Q: What is the target, and where does the binder sit on it? I have these starting sequences.

Target: MDDAAHPDGIHAVDPQGQDALAAAVAGLPDWRLIGDRLVASYRFRGAPPAVAFIGTVGALAEELGHHPDLDWRYNTVHLASTTHDAGGRVTGKDLALARAVSEAAQAAGAKVVTGDRSGP

Starting nanobody: EVQLVESGGGVVQPGGSLRLSCVASRIGYRLGIMAWYRQTPGNQRDWLATILRTGMTPYADSVKGRFTVSRDNAKNTVYLQMNSLRPEDTALYYCRDLKYDYWGQGTLVTVSS

The two are predicted to dock like this:
């Protein structure tokens, strides 16, 4: 048990097939799979906490090496994540980002916006 | 294959303190963005706190002010310092690697008189 590995050689585990992806997304109640993208929307009491949350999402994205599409509208932040170099599908990179963002949103007191089935 | 190992659990009286540790089983594996969770019987795992390599640490409201997450990068270890413990804090405590979704086996904390 003495194998050394470079940390940058370790990749997030990709879901294997549609059933594994559905199970992974079921573990992320803030997020929905819409087409080839994971999507979530978060509402705050006003613009300042929404902007602070955007800064947190940026820090998470940098540490994870994976960045979402982000649309800020006053007190609401809309996020979408896909892996472009994997043919524009959801991979373990998107799942890692989504789980980290969900926890940060909870810490920030965000309300999860439901019922928004497609963006503009 | 990486396993995370929690330690430091035990029995403590209300008002007491414990420090939990989390390490990786694999030599050379560097802990990245990490989180702590807890689970009581019959319930889902509750998120408690996350720590980034930069030191940013979001906390759940239920533990703010009582729990502190920290890291020692030289020891490749993440800690959860739990103060002012209450019977409601009795749970199995897990660390999780948020990037790769690895979990530990958990360490039991019991707060009782």
């Amino acid at each position: 048990m003495d194998d050394a590995a470079h940390p940058d050689g370790i990749h997030a585990v990709d879901p294997q097939g549609q059933d594994a992806l559905a199970a992974a997304v079921a573990g992320l109640p803030d997020w929905r799979l819409i087409g080839d993208r994971l999507v979530a929307s978060y509402r705050f009491r006003g613009a300042p906490p929404a902007v602070a949350f955007i800064g947190t999402v940026g820090a998470l994205a940098e540490e994870l090496g994976h960045h979402p599409d982000l649309d800020w509208r006053y007190n609401t932040v809309h996020l979408a994540s896909t892996t472009h170099d994997a043919g524009g599908r959801v991979t373990g990179k998107d799942l890692a980002l989504a789980r980290a963002v969900s926890e940060a949103a909870q810490a920030a007191g965000a309300k999860v916006v439901t019922g928004d089935r497609s963006g503009p | 294959e990486v396993q995370l190992v929690e330690s430091g659990g035990g029995v403590v009286q209300p008002g007491g303190s414990l420090r939990l540790s989390c390490v990786a089983s694999r030599i050379g594996y560097r802990l990245g963005i990490m989180a702590w969770y807890r689970q009581t019987p019959g319930n889902q795992r509750d998120w408690l706190a996350t720590i980034l390599r930069t030191g940013m640490t979001p906390y759940a409201d239920s533990v703010k002010g009582r729990f502190t997450v920290s890291r020692d990068n030289a020891k490749n270890t993440v800690y959860l310092q739990m103060n002012s413990l209450r019977p409601e804090d009795t749970a199995l405590y897990y660390c999780r690697d948020l990037k790769y979704d690895y979990w530990g086996q958990g360490t039991l904390v019991t707060v009782s008189s």

A: The target is a putative pterin-4-alpha-carbinolamine dehydratase from Micrococcaceae. The site combines helical surface, from T56 to L64 and from A96 to A107, with a loop near the N-terminus. Numbering runs sequentially along each chain, without an antibody scheme. All structures and binding effects here are model predictions, so experiments might show something different.

Q: What does R30G do in the binder's CDR1?

A: It is predicted to diminish binding. Binder R30 has no consistent target contact, yet the glycine candidate cannot be placed reliably. Glycine may loosen the loop, but the contacts do not explain the loss.

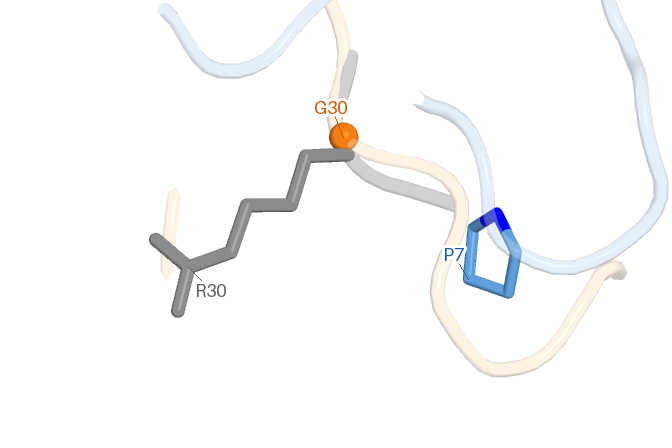
R30G near target P7, with the old side chain in gray, the new one in orange and target residues in blue. The close-ups each come from a single predicted structure, whose polar contacts are dashed; only those that persist from model to model count as bonds in the text.

Q: What about R30Y+R96D, in CDR1 and CDR3?

A: Predicted binding is far weaker, with no dependable pose. Binder R96 forms a salt bridge with target E103 and lies against target R99 despite their like charges. Aspartate might suit R99, but it would lose the bridge and could repel E103. The effects of the two mutations cannot be separated.

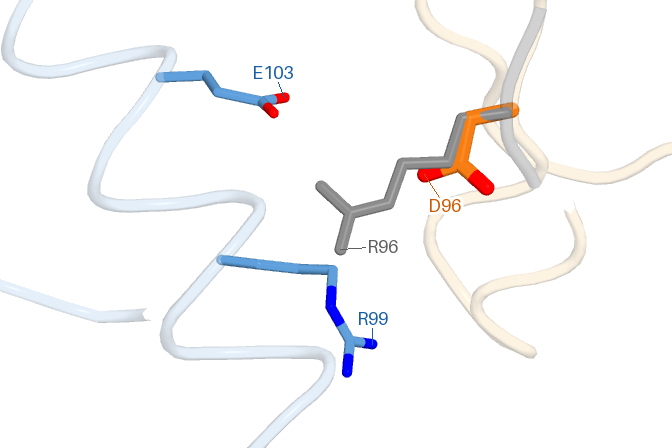
R96D laid onto the baseline pose, with target R99 and E103.

Q: How does M56H in CDR2 fare?

A: It scores far below the baseline, which is still the starting design. Binder M56 rests against target T56 and A59, while the histidine candidate has no clear placement. A flexible, nonpolar chain probably fits these small helix residues better than a polar ring does.

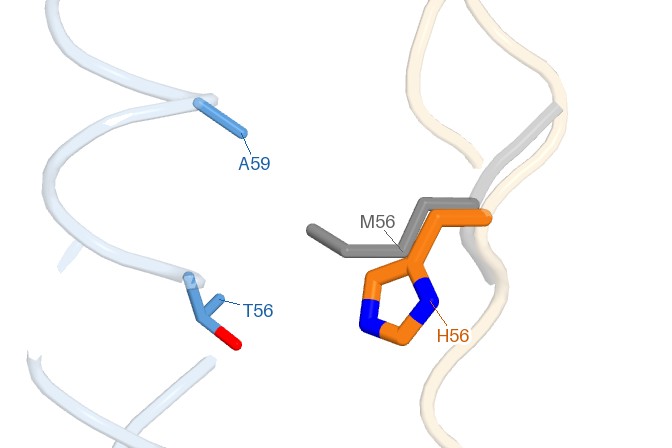
M56H beside target T56 and A59.

Q: And I27H+L98W, in CDR1 and CDR3?

A: Predicted binding is greatly reduced, and the pose becomes uncertain. Binder I27 has no lasting target contact, but binder L98 nestles against target R99, A100 and E103, with a backbone hydrogen bond to R99. Tryptophan may be too bulky there, although I27H could also contribute.

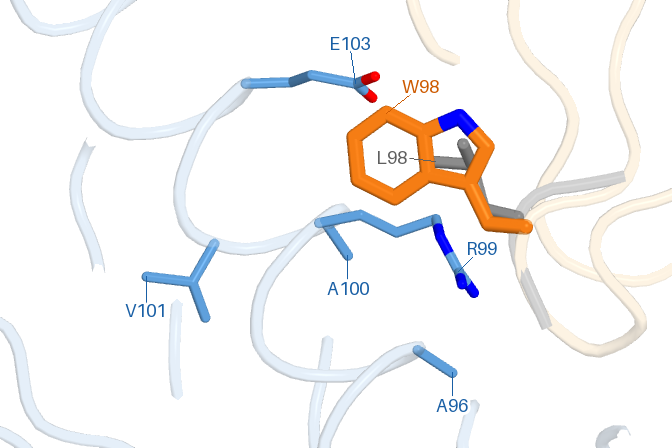
L98W laid onto the baseline pose, with target A96, R99, A100, V101 and E103.

Q: What happens with P58V in CDR2?

A: It is predicted to boost binding and becomes the baseline. Binder P58 only grazes target A107, whereas valine lightly touches E103 and A104 as well. The wider reach along the helix may help, as may releasing the backbone from proline's constraint.

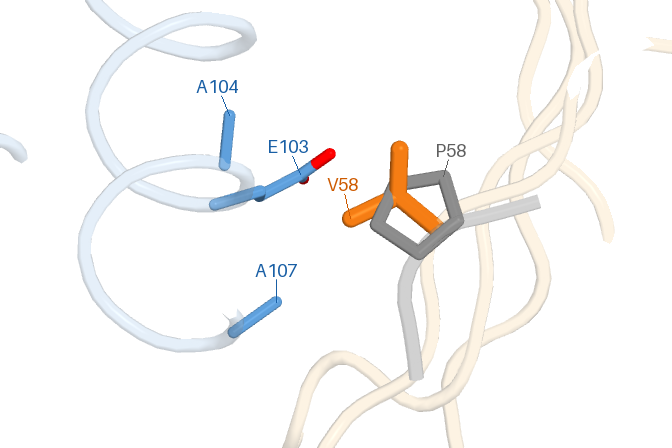
P58V beside target E103, A104 and A107.

Q: What does L98M do in CDR3?

A: Predicted binding is improved, so it joins P58V in the baseline. With V58 in place, binder L98 makes only light contact with target L64, A96, R99, A100 and E103. Methionine brushes the same residues except A100, so the contacts offer no clear reason for the gain. Its unbranched chain may settle more easily between the helices.

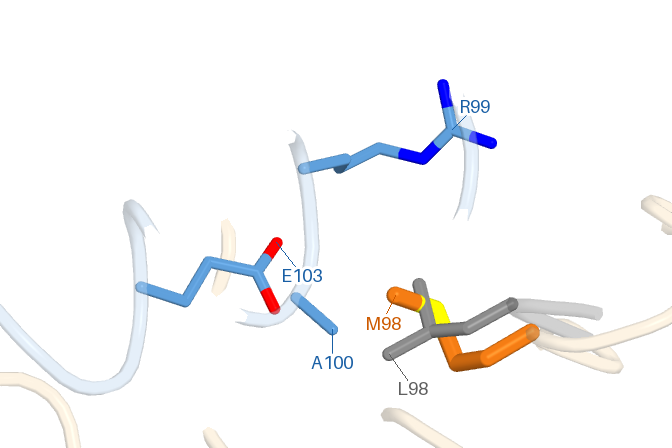
L98M beside target R99, A100 and E103.

Q: How about Y102P, further along CDR3?

A: This candidate scores far below the baseline and cannot be positioned with confidence. Binder Y102 has no regular partner on the target, so the effect may be indirect. Proline restricts the backbone and removes its amide hydrogen, which could distort the loop.

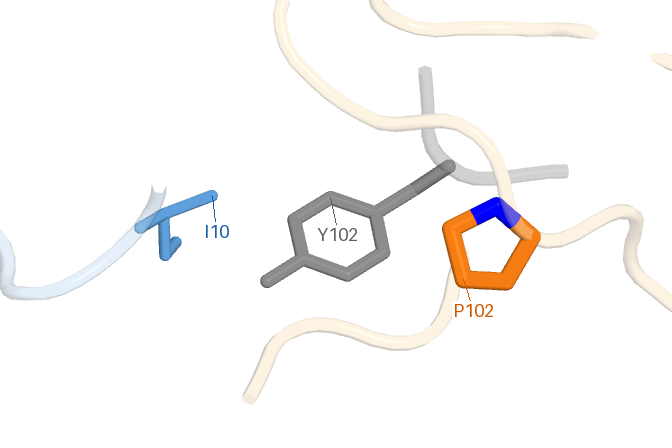
Y102P laid onto the baseline pose, with target I10.

Q: And R26K in CDR1?

A: Predicted binding is essentially unchanged, and the baseline keeps arginine. Binder R26 skims target D8, while lysine skims P7. Exchanging one long, positive side chain for another appears to matter little at the edge of the interface.

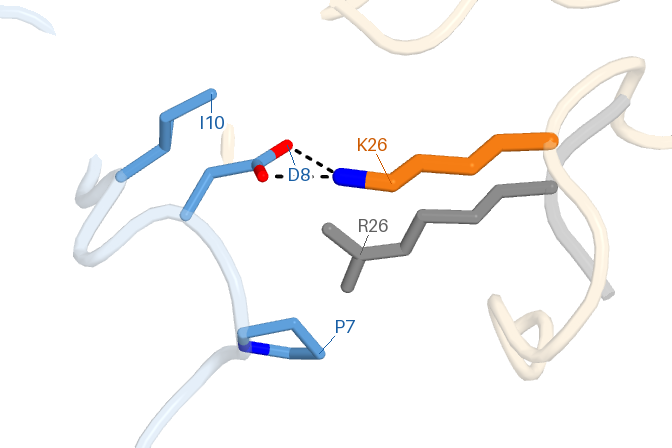
R26K near target P7, D8 and I10.

Q: What does M98W do in CDR3?

A: It is predicted to diminish binding sharply. Binder M98 lightly touches target L64, A96, R99 and E103, and tryptophan leaves no trustworthy pose. Here tryptophan is the only change, which supports the idea that this spot accepts an aliphatic chain but lacks room for a large, rigid ring system.

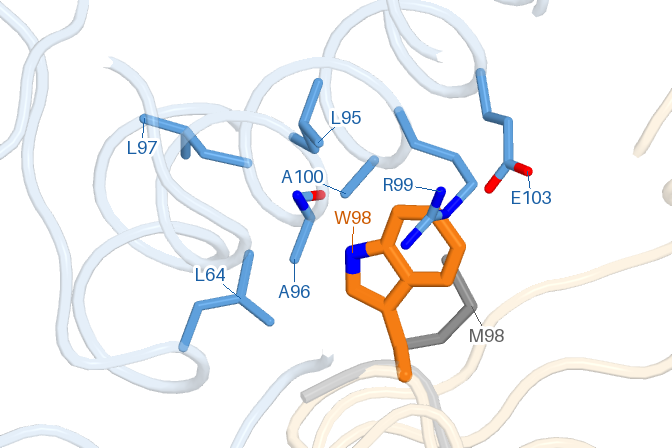
M98W laid onto the baseline pose, among target residues including L64, A96, R99 and E103.

Q: How does M56H fare on the current baseline?

A: Predicted binding is again far weaker. Binder M56 still lies against target T56 and A59, and histidine again leaves the placement unresolved. The preference for methionine holds with or without the mutations at binder positions 58 and 98.

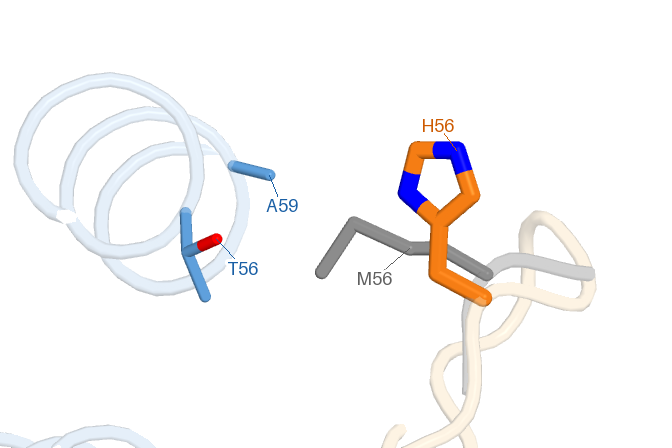
M56H with target T56 and A59.

Q: What about Y100L+Y102N, both in CDR3?

A: Predicted binding is reduced. Binder Y100 leans on H6, I10 and H11 in the target's N-terminal loop, and leucine keeps no stable contact. Binder position 102 makes none as either tyrosine or asparagine. A salt bridge appears between binder D101 and target R99, but the candidate still falls short. Losing the Y100 ring is the likelier cause, though neither mutation is tested alone.

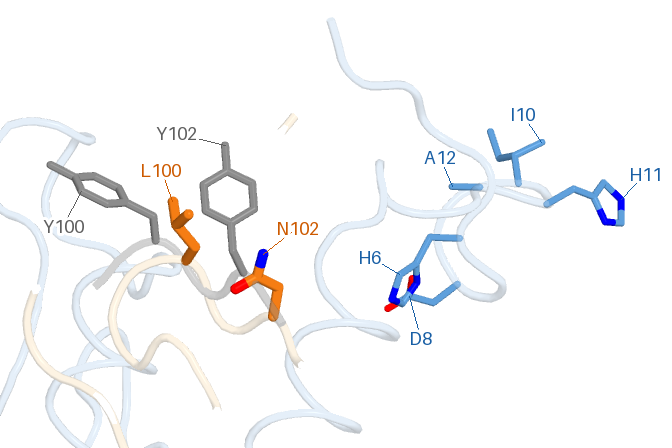
Y100L+Y102N with target H6, D8, I10, H11 and A12.

Q: What happens with D101F in the same loop?

A: It scores far below the baseline. Binder D101 only just reaches target R99, while phenylalanine sits against target A12, L95 and A96. Those added contacts do not explain the loss. The ring may strain the arrangement of CDR3, and extra hydrophobic contact alone does not guarantee a better prediction.

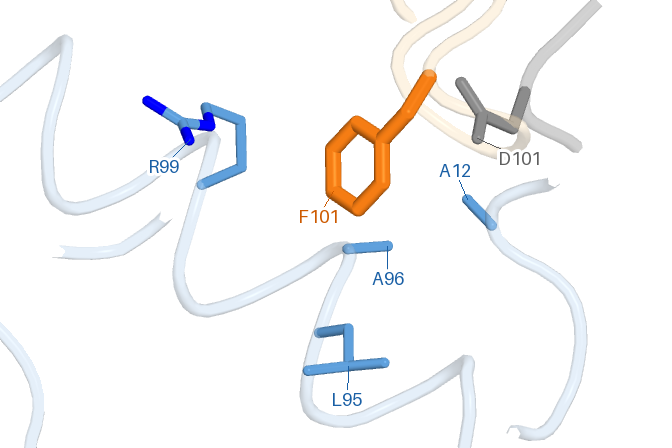
D101F with target A12, L95, A96 and R99.

Q: And M56F in CDR2?

A: Predicted binding is greatly reduced. Binder M56 contacts both target T56 and A59, but phenylalanine keeps only T56. A salt bridge gained between binder D101 and target R99 does not make up the difference. Since a nonpolar ring fares poorly just as histidine does, methionine's slim, flexible shape probably matters beyond its hydrophobicity.

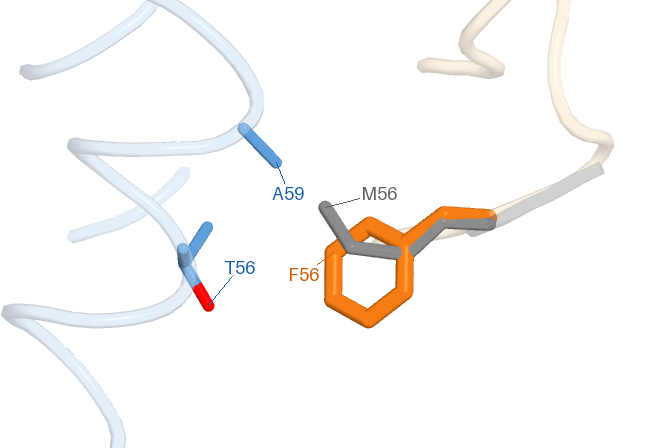
M56F beside target T56 and A59.

Q: How does I33D in CDR1 fare?

A: Predicted binding is much weaker, and the binder adopts a different pose. In the baseline, binder I33 rests against target E63. In the new pose, aspartate forms a salt bridge with target R32 and lies against target D116, making a backbone hydrogen bond despite their like charges. A negative charge beside E63 plausibly disfavors the original arrangement.

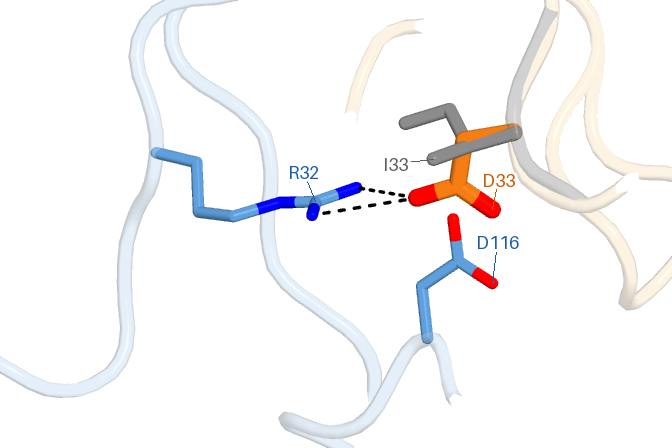
I33D with target R32 and D116, with the baseline binder laid onto the candidate's pose.

Q: What does L52K do in CDR2?

A: It is predicted to diminish binding severely. Binder L52 covers target A59, L60 and E63, and no convincing pose emerges with lysine. Although lysine could in principle pair with E63, it would probably have to bury its charge against the nonpolar A59 and L60.

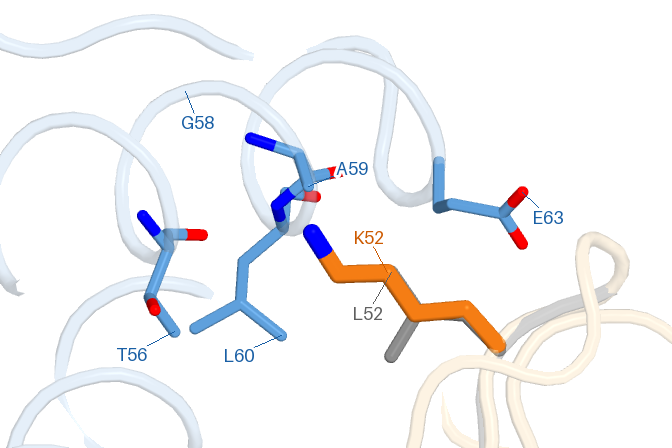
L52K laid onto the baseline pose, with target T56, G58, A59, L60 and E63.

Q: What about V58L+D101G, in CDR2 and CDR3?

A: Predicted binding is stronger, and both mutations enter the baseline. Binder V58 only brushes target E103, A104 and A107, whereas the longer leucine fits against T56, A104 and A107, spanning both helices. Glycine at binder position 101 gives up a faint contact with target R99, and binder T54 gains a backbone hydrogen bond to target E63. Fuller packing by leucine and greater freedom in CDR3 are both plausible, but neither mutation can take the credit alone.

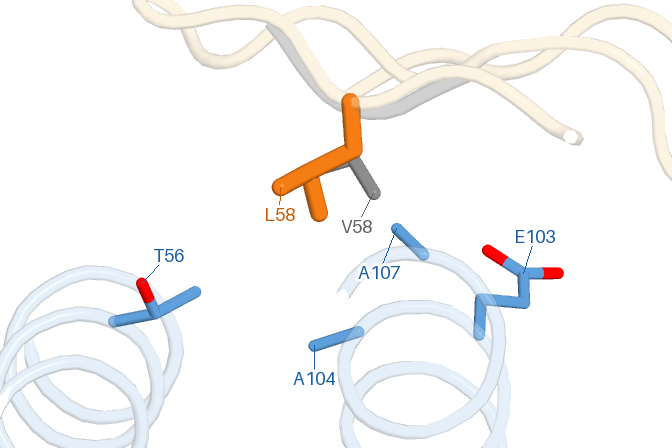
V58L with target T56, E103, A104 and A107.

Q: Which design is best overall?

A: The one carrying P58L+L98M+D101G relative to the start. It scores far above the starting design, and its interface is predicted with confidence.

Final nanobody: EVQLVESGGGVVQPGGSLRLSCVASRIGYRLGIMAWYRQTPGNQRDWLATILRTGMTLYADSVKGRFTVSRDNAKNTVYLQMNSLRPEDTALYYCRDMKYGYWGQGTLVTVSS

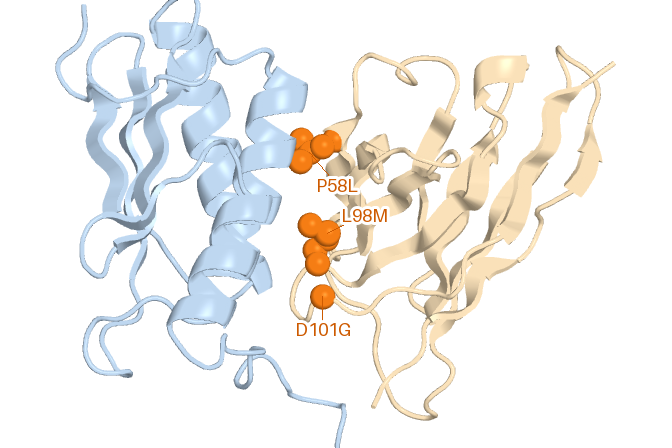
The whole final complex, with the target in pale blue, the binder in pale orange and the side chains that differ from the start as orange spheres.

Q: So what does this target want from a binder?

A: The predictions favor aliphatic side chains against the helices. Binder L52 covers target A59, L60 and E63, binder M56 meets A59, and binder I33 meets L64. At binder position 98, methionine is favored over leucine and lies against target R99. At binder position 58, valine is favored over proline, and leucine does better still when paired with G101.

Around that packing, the modelled interface supplies hydrogen bonds to two target glutamates. E103 takes them from binder framework residues Y37, W47 and T50, and E63 has backbone hydrogen bonds with binder R53 and T54, though no candidate tests those five positions. Binder R96 lies against target R99, and binder K99 against target L64. Aromatic residues hold the target's N-terminal loop, with binder Y29 on H6 and binder Y100 on P7 and H11.

On the binder, the predictions disfavor histidine or phenylalanine at 56, tryptophan at 98, phenylalanine at 101, aspartate at 33 and lysine at 52. They also suggest keeping R96 and Y100, although that evidence comes from paired mutations. Glycine at 30 and proline at 102 are disfavored too, so even loop positions with no consistent target contact call for care.